Biochemist: The target is cysteine dioxygenase from Thermomonosporaceae: MVPDLTMRGQDDPHGRTITARPPTVGQLAARVRDLAARPSDWWRRVVFDDAGPVHVPLDAPDGVRLWLTTWPPGHGATVHGQVSTLLAGELAEVAIAADGVTERPLRANRVRVHGGPQTLTNPGPAFAVSLHAA

The starting minibinder is: SREALLARLKELVRERIREEDGRRVVVNGVRYARGPEGGKITVFALARDEEDPDDSFVRFFSFTLEEIAR

A model of the two together, with the target as the first chain:
């Protein structure tokens, strides 16, 4: 008989296990949508740094990883989230294929689901802000 | 003064939203930085529709120093 030596959470003495389950894509999308609808909760966390994109982690008490990314004009980066939305300004997704490079503008306040990393750039004249979850 | 600048930027934002969107808003806050070109200020605004208290949003605007000084 082997005791439970590898638990990351704590067992509840009433028989429940107090461990976080991985979030579903739907739960990630719901969190992103809810936070996007409450800009007073995050707009002060936006960072204006001309040197390049800045990622700002946000609290996520239900095991969701949330962060904002601010994008100076003309800058880009690859982001590793499952869900994203554009909150302010302009962003475009850059795709590289055998027949060339394409840029596809993101629509504001539309939650997007991703199967892998996304390369984003700010083609606009102002900062952009996006919200991401994983 | 900083207080006067913030008040002026809120006024400009309110006017610009009225012009662009036809909406009357309360501007709850502004944050600003000098833009990449001299003579302009980039403004990040938090605004709320006057007729819908649950409709808050953010916008970026750019204003010249001339517009601000008026």
């Amino acid at each position: 008989m082997v005791p439970d030596l590898t638990m990351r959470g704590q067992d509840d003495p009433h028989g429940r296990t107090i461990t976080a389950r991985p979030p579903t894509v739907g739960q990630l999308a719901a969190r992103v949508r809810d936070l996007a609808a409450r800009p007073s909760d995050w707009w002060r966390r936006v960072v204006f740094d001309d040197a390049g994109p800045v990622h700002v982690p946000l609290d996520a008490p239900d095991g969701v990883r949330l962060w904002l990314t601010t994008w100076p004009p003309g800058h880009g980066a690859t982001v590793h989230g499952q869900v994203s939305t554009l909150l302010a300004g302009e962003l475009a997704e850059v795709a590289i294929a055998a027949d060339g490079v394409t840029e596809r503008p993101l629509r504001a306040n539309r939650v997007r689901v991703h199967g892998g990393p996304q390369t984003l750039t700010n083609p606009g004249p102002a900062f952009a802000v996006s919200l991401h979850a994983a | 003064s900083r207080e006067a600048l913030l008040a002026r930027l809120k006024e400009l934002v309110r006017e610009r939203i009225r012009e662009e969107d036809g909406r009357r808003v309360v501007v709850n806050g502004v944050r600003y930085a000098r833009g990449p070109e001299g003579g302009k200020i980039t403004v990040f605004a938090l605004a709320r529709d006057e007729e819908d208290p649950d409709d808050s949003f953010v916008r970026f605007f750019s204003f010249t120093l001339e517009e601000i000084a008026r």

Structural biologist: All the structures and binding effects here are predictions, not measurements.

Biochemist: The first swap is Phe60→Trp, in the binder's third strand, where Phe60 rests against the target's Phe48, Ala88, Ala126, Phe127 and Val129. What happens?

Structural biologist: The design ranks worse, so the start remains the parent sequence, the one each swap builds on and is compared with. Tryptophan reaches target Val46 and hydrogen-bonds to the backbone of Phe127, but loses Ala88. The larger ring probably fits this hydrophobic patch less well.

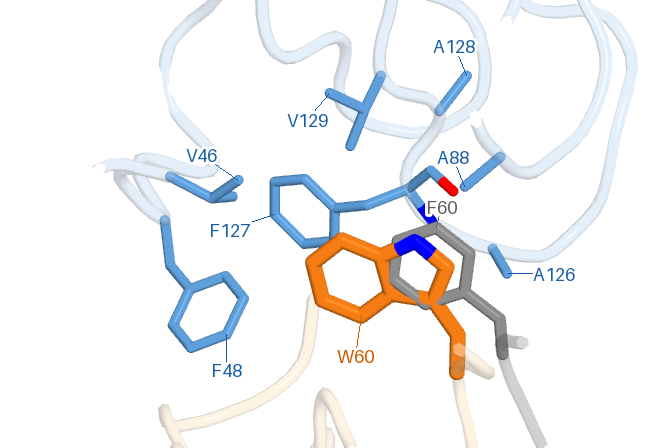
Phe60→Trp, with the old side chain gray, the new one orange, and target residues including Phe48, Ala88 and Phe127 blue. Throughout, dashed lines are the polar contacts of just the one model drawn; the text goes by what most predictions agree on, which may be fewer bonds.

Biochemist: Binder Arg31, in the first strand, hydrogen-bonds to the target backbone at Trp43 and Val46 and lies against Trp43, Arg44 and Phe48. What about Arg31→Val?

Structural biologist: That is predicted to diminish binding. No reliable bound arrangement emerges, plausibly because valine's short side chain cannot make those hydrogen bonds.

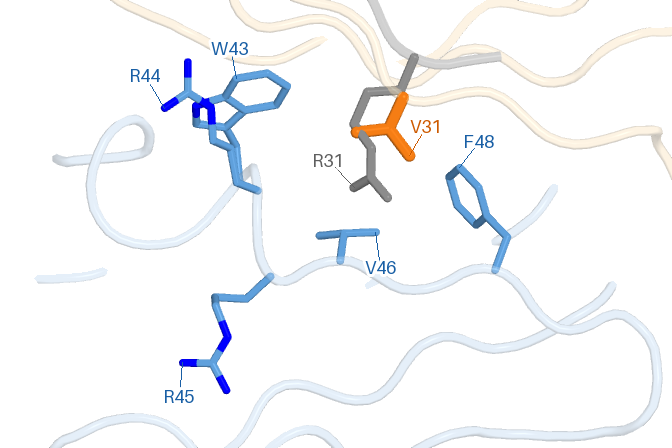
Arg31→Val beside target Trp43, Arg44, Val46 and Phe48.

Biochemist: And Gly29→Val, in the same strand? The glycine only grazes target Trp43.

Structural biologist: It ranks far worse, and the binder's placement becomes uncertain. There may be no room for a side chain here.

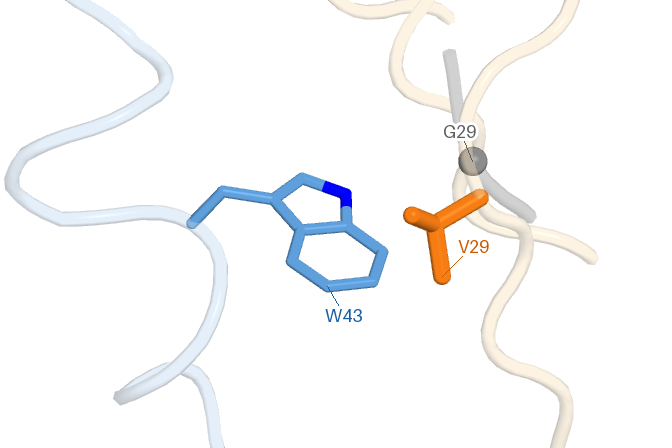
Gly29→Val next to target Trp43.

Biochemist: Its neighbor Val30 also just brushes target Trp43. How does Val30→Tyr fare?

Structural biologist: Worse than the parent sequence. Tyrosine makes the same marginal contact, so the contacts don't explain the drop.

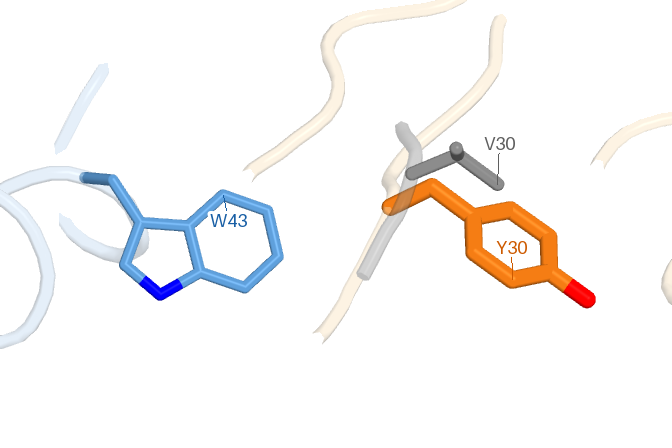
Val30→Tyr with target Trp43.

Biochemist: In the binder's second strand, Leu46 sits against target Pro39, Ser40 and Trp43. What does Leu46→Val do?

Structural biologist: It is predicted to diminish binding sharply, leaving no dependable model of the complex. Valine is hydrophobic too, but probably too short to reach this target helix.

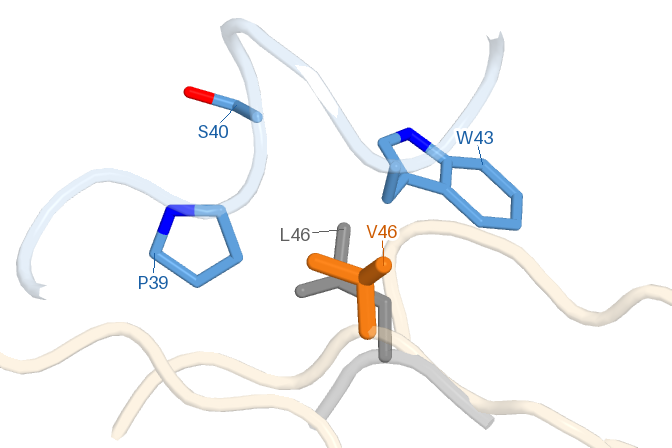
Leu46→Val near target Pro39, Ser40 and Trp43.

Biochemist: Ser56, in the binder's third strand, touches target Pro39. What about Ser56→Val?

Structural biologist: This design ranks better and becomes the parent sequence. Valine touches the same proline, and a nonpolar side chain likely suits that ring more than a hydroxyl does. Valine also tends to favor strands.

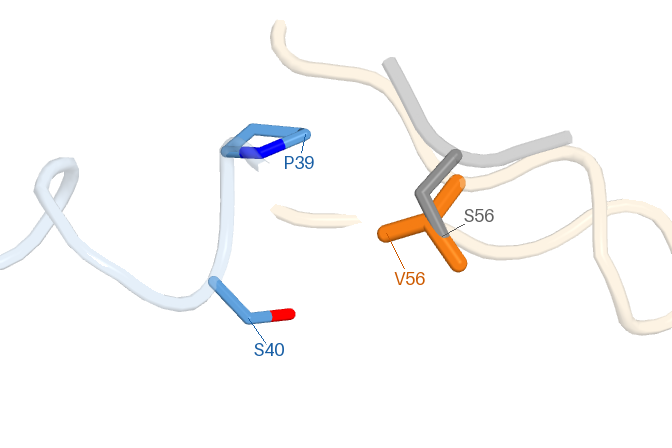
Ser56→Val beside target Pro39 and Ser40.

Biochemist: Further along that strand, Val58 leans on target Trp42. How does Val58→Tyr compare?

Structural biologist: It ranks far worse. The complex can't be modelled with confidence, perhaps because tyrosine is too bulky for the space valine occupies.

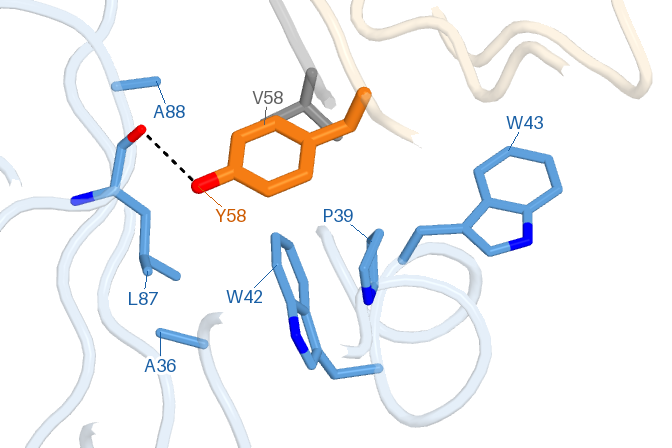
Val58→Tyr among target residues including Pro39, Trp42 and Leu87.

Biochemist: Back at binder Gly29, with its faint contact to target Trp43, what does Gly29→Thr give?

Structural biologist: A large predicted loss of binding, with no convincing placement. Threonine is branched like valine and may crowd the site in the same way, despite its hydroxyl.

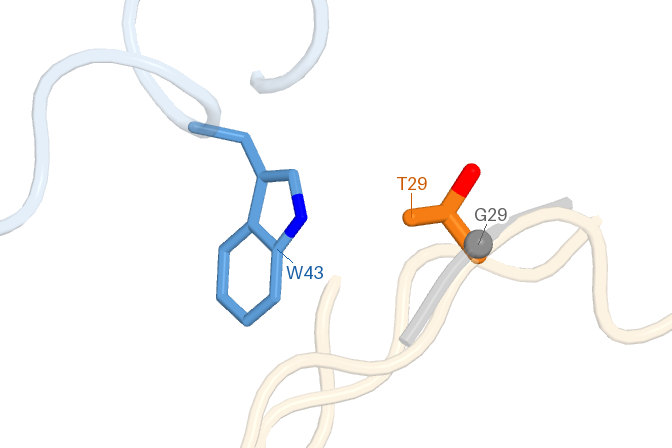
Gly29→Thr next to target Trp43.

Biochemist: And Gly29→Lys, at that same spot by target Trp43?

Structural biologist: That also ranks far worse and gives no trustworthy complex. Since nonpolar, polar and charged replacements all fare badly, glycine's tiny size or backbone freedom is probably what matters.

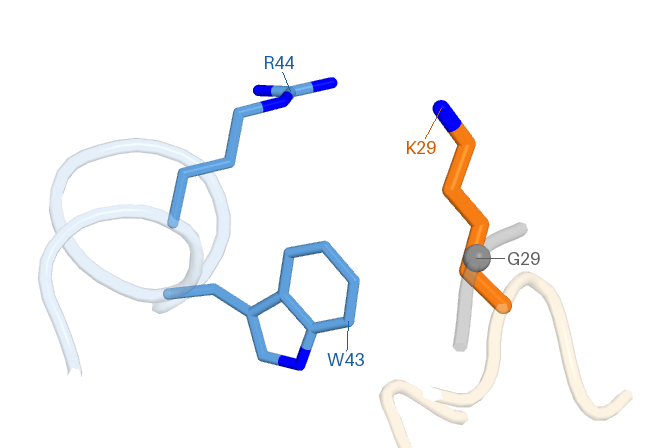
Gly29→Lys near target Trp43 and Arg44.

Biochemist: Glu37 lies in a binder loop and has no consistent contact with the target. What happens with Glu37→Arg?

Structural biologist: The ranking is essentially unchanged, and the parent sequence keeps glutamate. Arginine finds no lasting partner either, which may be why reversing the charge matters little. Binder Arg31 loses a hydrogen bond that it makes to the backbone of target Arg44 in the parent sequence, at no evident cost.

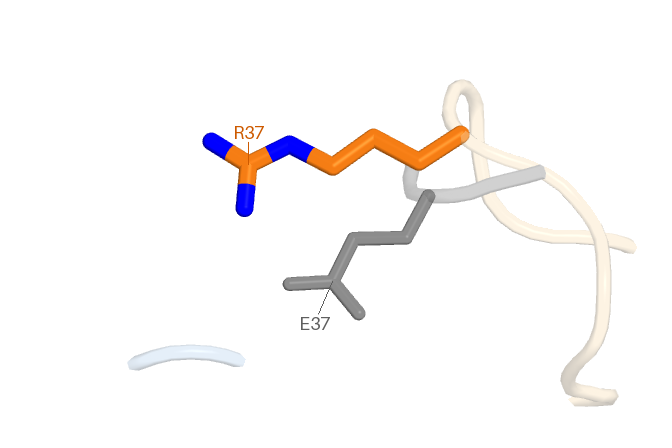
Glu37→Arg, with no target residue close enough to show.

Biochemist: What about Arg31→Phe? That binder arginine hydrogen-bonds to the target backbone at Trp43, Arg44 and Val46, and also touches Phe48.

Structural biologist: Predicted binding falls steeply, and the binder has no well-defined position. Neither valine nor phenylalanine can donate side-chain hydrogen bonds, which suggests that hydrophobic contact alone is not enough here.

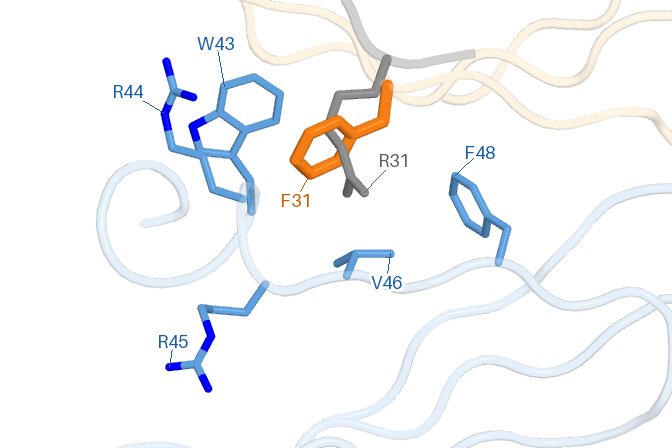
Arg31→Phe beside target Trp43, Arg44, Val46 and Phe48.

Biochemist: How does Val30→Trp do, where the binder's valine hardly meets target Trp43?

Structural biologist: It ranks far worse, with no reliable bound structure. Both aromatic replacements lose ground, the larger one more, so bulk may disturb this strand or its approach to the target.

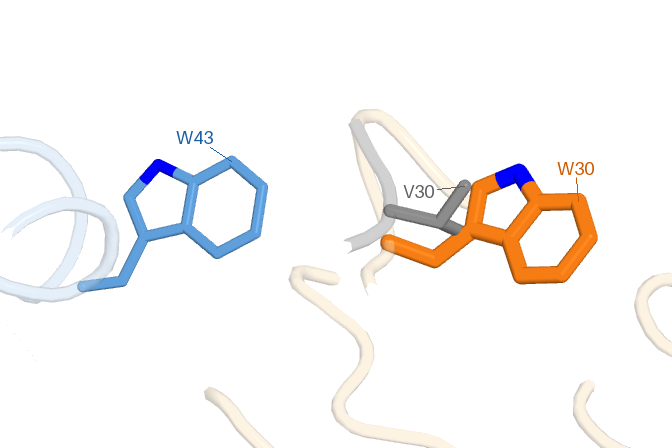
Val30→Trp with target Trp43.

Biochemist: Phe44, in the binder's second strand, nestles against target Trp43, Val46 and Phe48. What does Phe44→Tyr do?

Structural biologist: The swap is predicted to diminish binding greatly. The resulting geometry is uncertain, but the only addition is a hydroxyl, which may be cramped or lack a partner in these nonpolar surroundings.

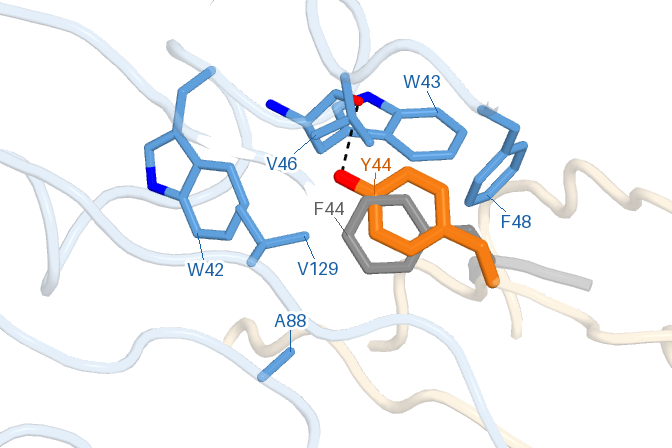
Phe44→Tyr among target residues including Trp43, Val46 and Phe48.

Biochemist: And Phe44→Asp, replacing the ring that touches those same target residues?

Structural biologist: Again the design ranks far worse and can't be placed confidently. Aspartate removes the ring and would put a charge against a hydrophobic surface, both likely costly.

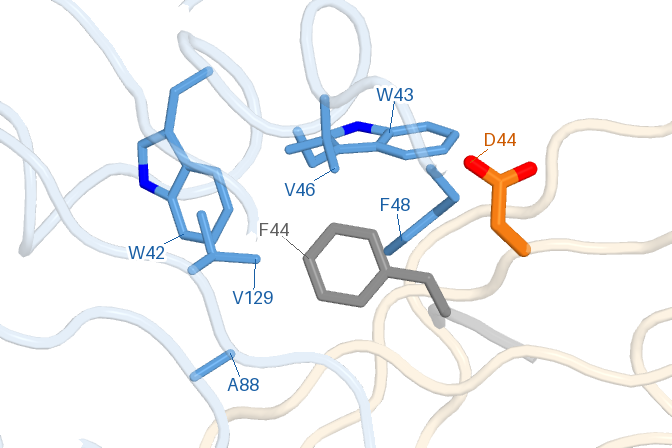
Phe44→Asp near target Trp43, Val46 and Phe48.

Biochemist: Ser62, in the binder's third strand, makes no regular contact with the target. What about Ser62→Ile?

Structural biologist: It is predicted to boost binding and joins the parent sequence. Isoleucine reaches Pro125 and Ala126 in a target loop, and binder Phe60 regains a contact with target Ala126 that had lapsed. The swap seems to extend the hydrophobic interface.

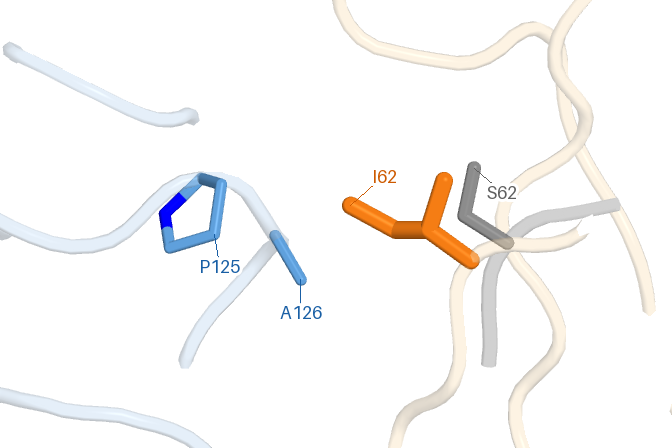
Ser62→Ile beside target Pro125 and Ala126.

Biochemist: Asn28, in the binder's first strand, has no steady partner on the target. How does Asn28→Glu rank?

Structural biologist: Better, so it is carried forward. Glutamate has no steady partner either, and the contacts leave the gain unexplained.

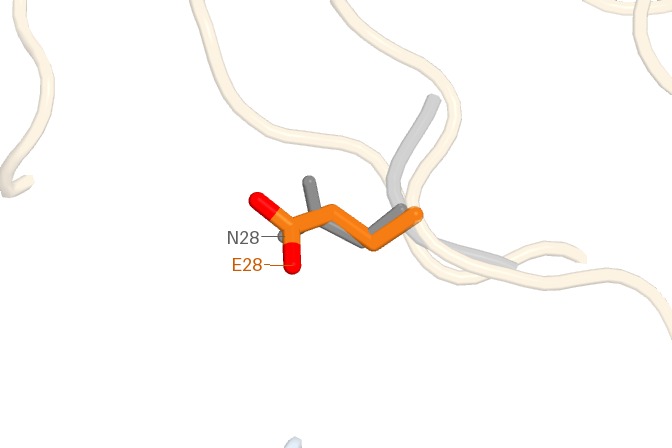
Asn28→Glu, with no target residue near enough to draw.

Biochemist: Binder Phe60 now contacts target Phe48, Ala88, Ala126, Phe127, Ala128 and Val129. What happens with Phe60→Tyr?

Structural biologist: The design ranks far worse. Tyrosine keeps target Ala88 and Ala126 and adds Gly89, but loses the rest, while binder Phe44 picks up target Trp42. The hydroxyl probably displaces the ring. Like tryptophan, tyrosine may be too large or too polar for this site.

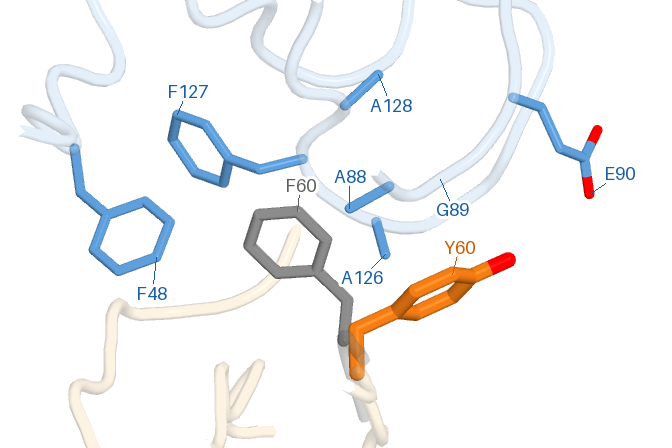
Phe60→Tyr among target residues including Phe48, Ala88, Gly89 and Ala126.

Biochemist: And Tyr32→Ile, in the binder's first strand? The tyrosine doesn't consistently touch the target.

Structural biologist: That ranks better and is kept. Isoleucine only skims target Phe48, but binder Ala33 now meets target Phe127, and binder Arg34 meets target Pro73. Binder Arg31 gives up its hydrogen bond to the backbone of target Arg44. The benefit may be indirect, with isoleucine helping the strand settle its neighbors against the target.

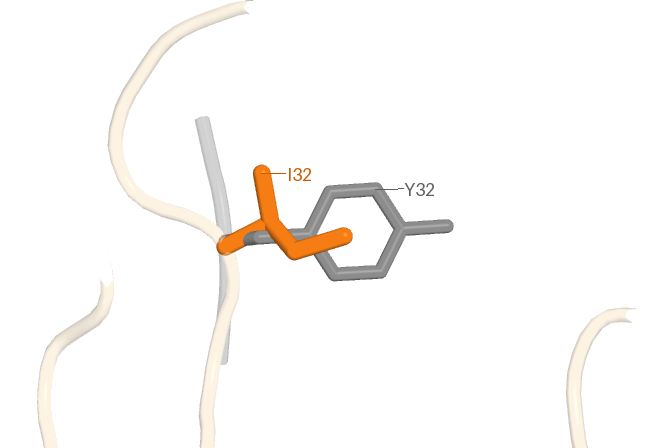
Tyr32→Ile, shown without any target residues.

Biochemist: Which design ranks best overall?

Structural biologist: The one combining Ser56→Val, Ser62→Ile, Asn28→Glu and Tyr32→Ile. It ranks far better than the start, and its interface is predicted with confidence. Its sequence is: SREALLARLKELVRERIREEDGRRVVVEGVRIARGPEGGKITVFALARDEEDPDDVFVRFFIFTLEEIAR

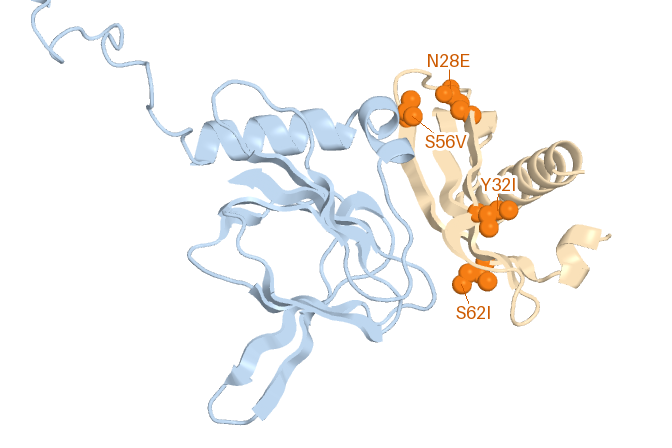
The whole final complex, with the target pale blue, the binder pale orange, and side chains that differ from the start as orange spheres.

Biochemist: So what does this target want from a binder?

Structural biologist: The predictions favor a closely fitted, mostly hydrophobic face of strands. At its center are binder Phe44, against target Trp43, Val46 and Phe48, and binder Phe60, against target Phe48, Ala88 and the stretch from Ala126 to Val129. Binder Leu46, Val56 and Val58 supply aliphatic side chains for the target's helical region from Pro39 to Trp43, while binder Ile62 extends the patch to target Pro125.

The favored polar anchor is binder Arg31, which hydrogen-bonds to the target backbone at Trp43 and Val46. In the final model, binder Arg34 also forms a salt bridge with target Asp50, and binder Ala33 and Thr42 add packing, though no swap tests those three. Binder Glu28 and Ile32 are preferred despite little or no direct contact.

On the binder, the predictions argue against giving Gly29 a side chain, making Arg31 hydrophobic, shortening Leu46, or putting large aromatic rings at positions 30 and 58. They also disfavor a negative charge at 44, a bigger ring at 60, and even one added hydroxyl on either central phenylalanine.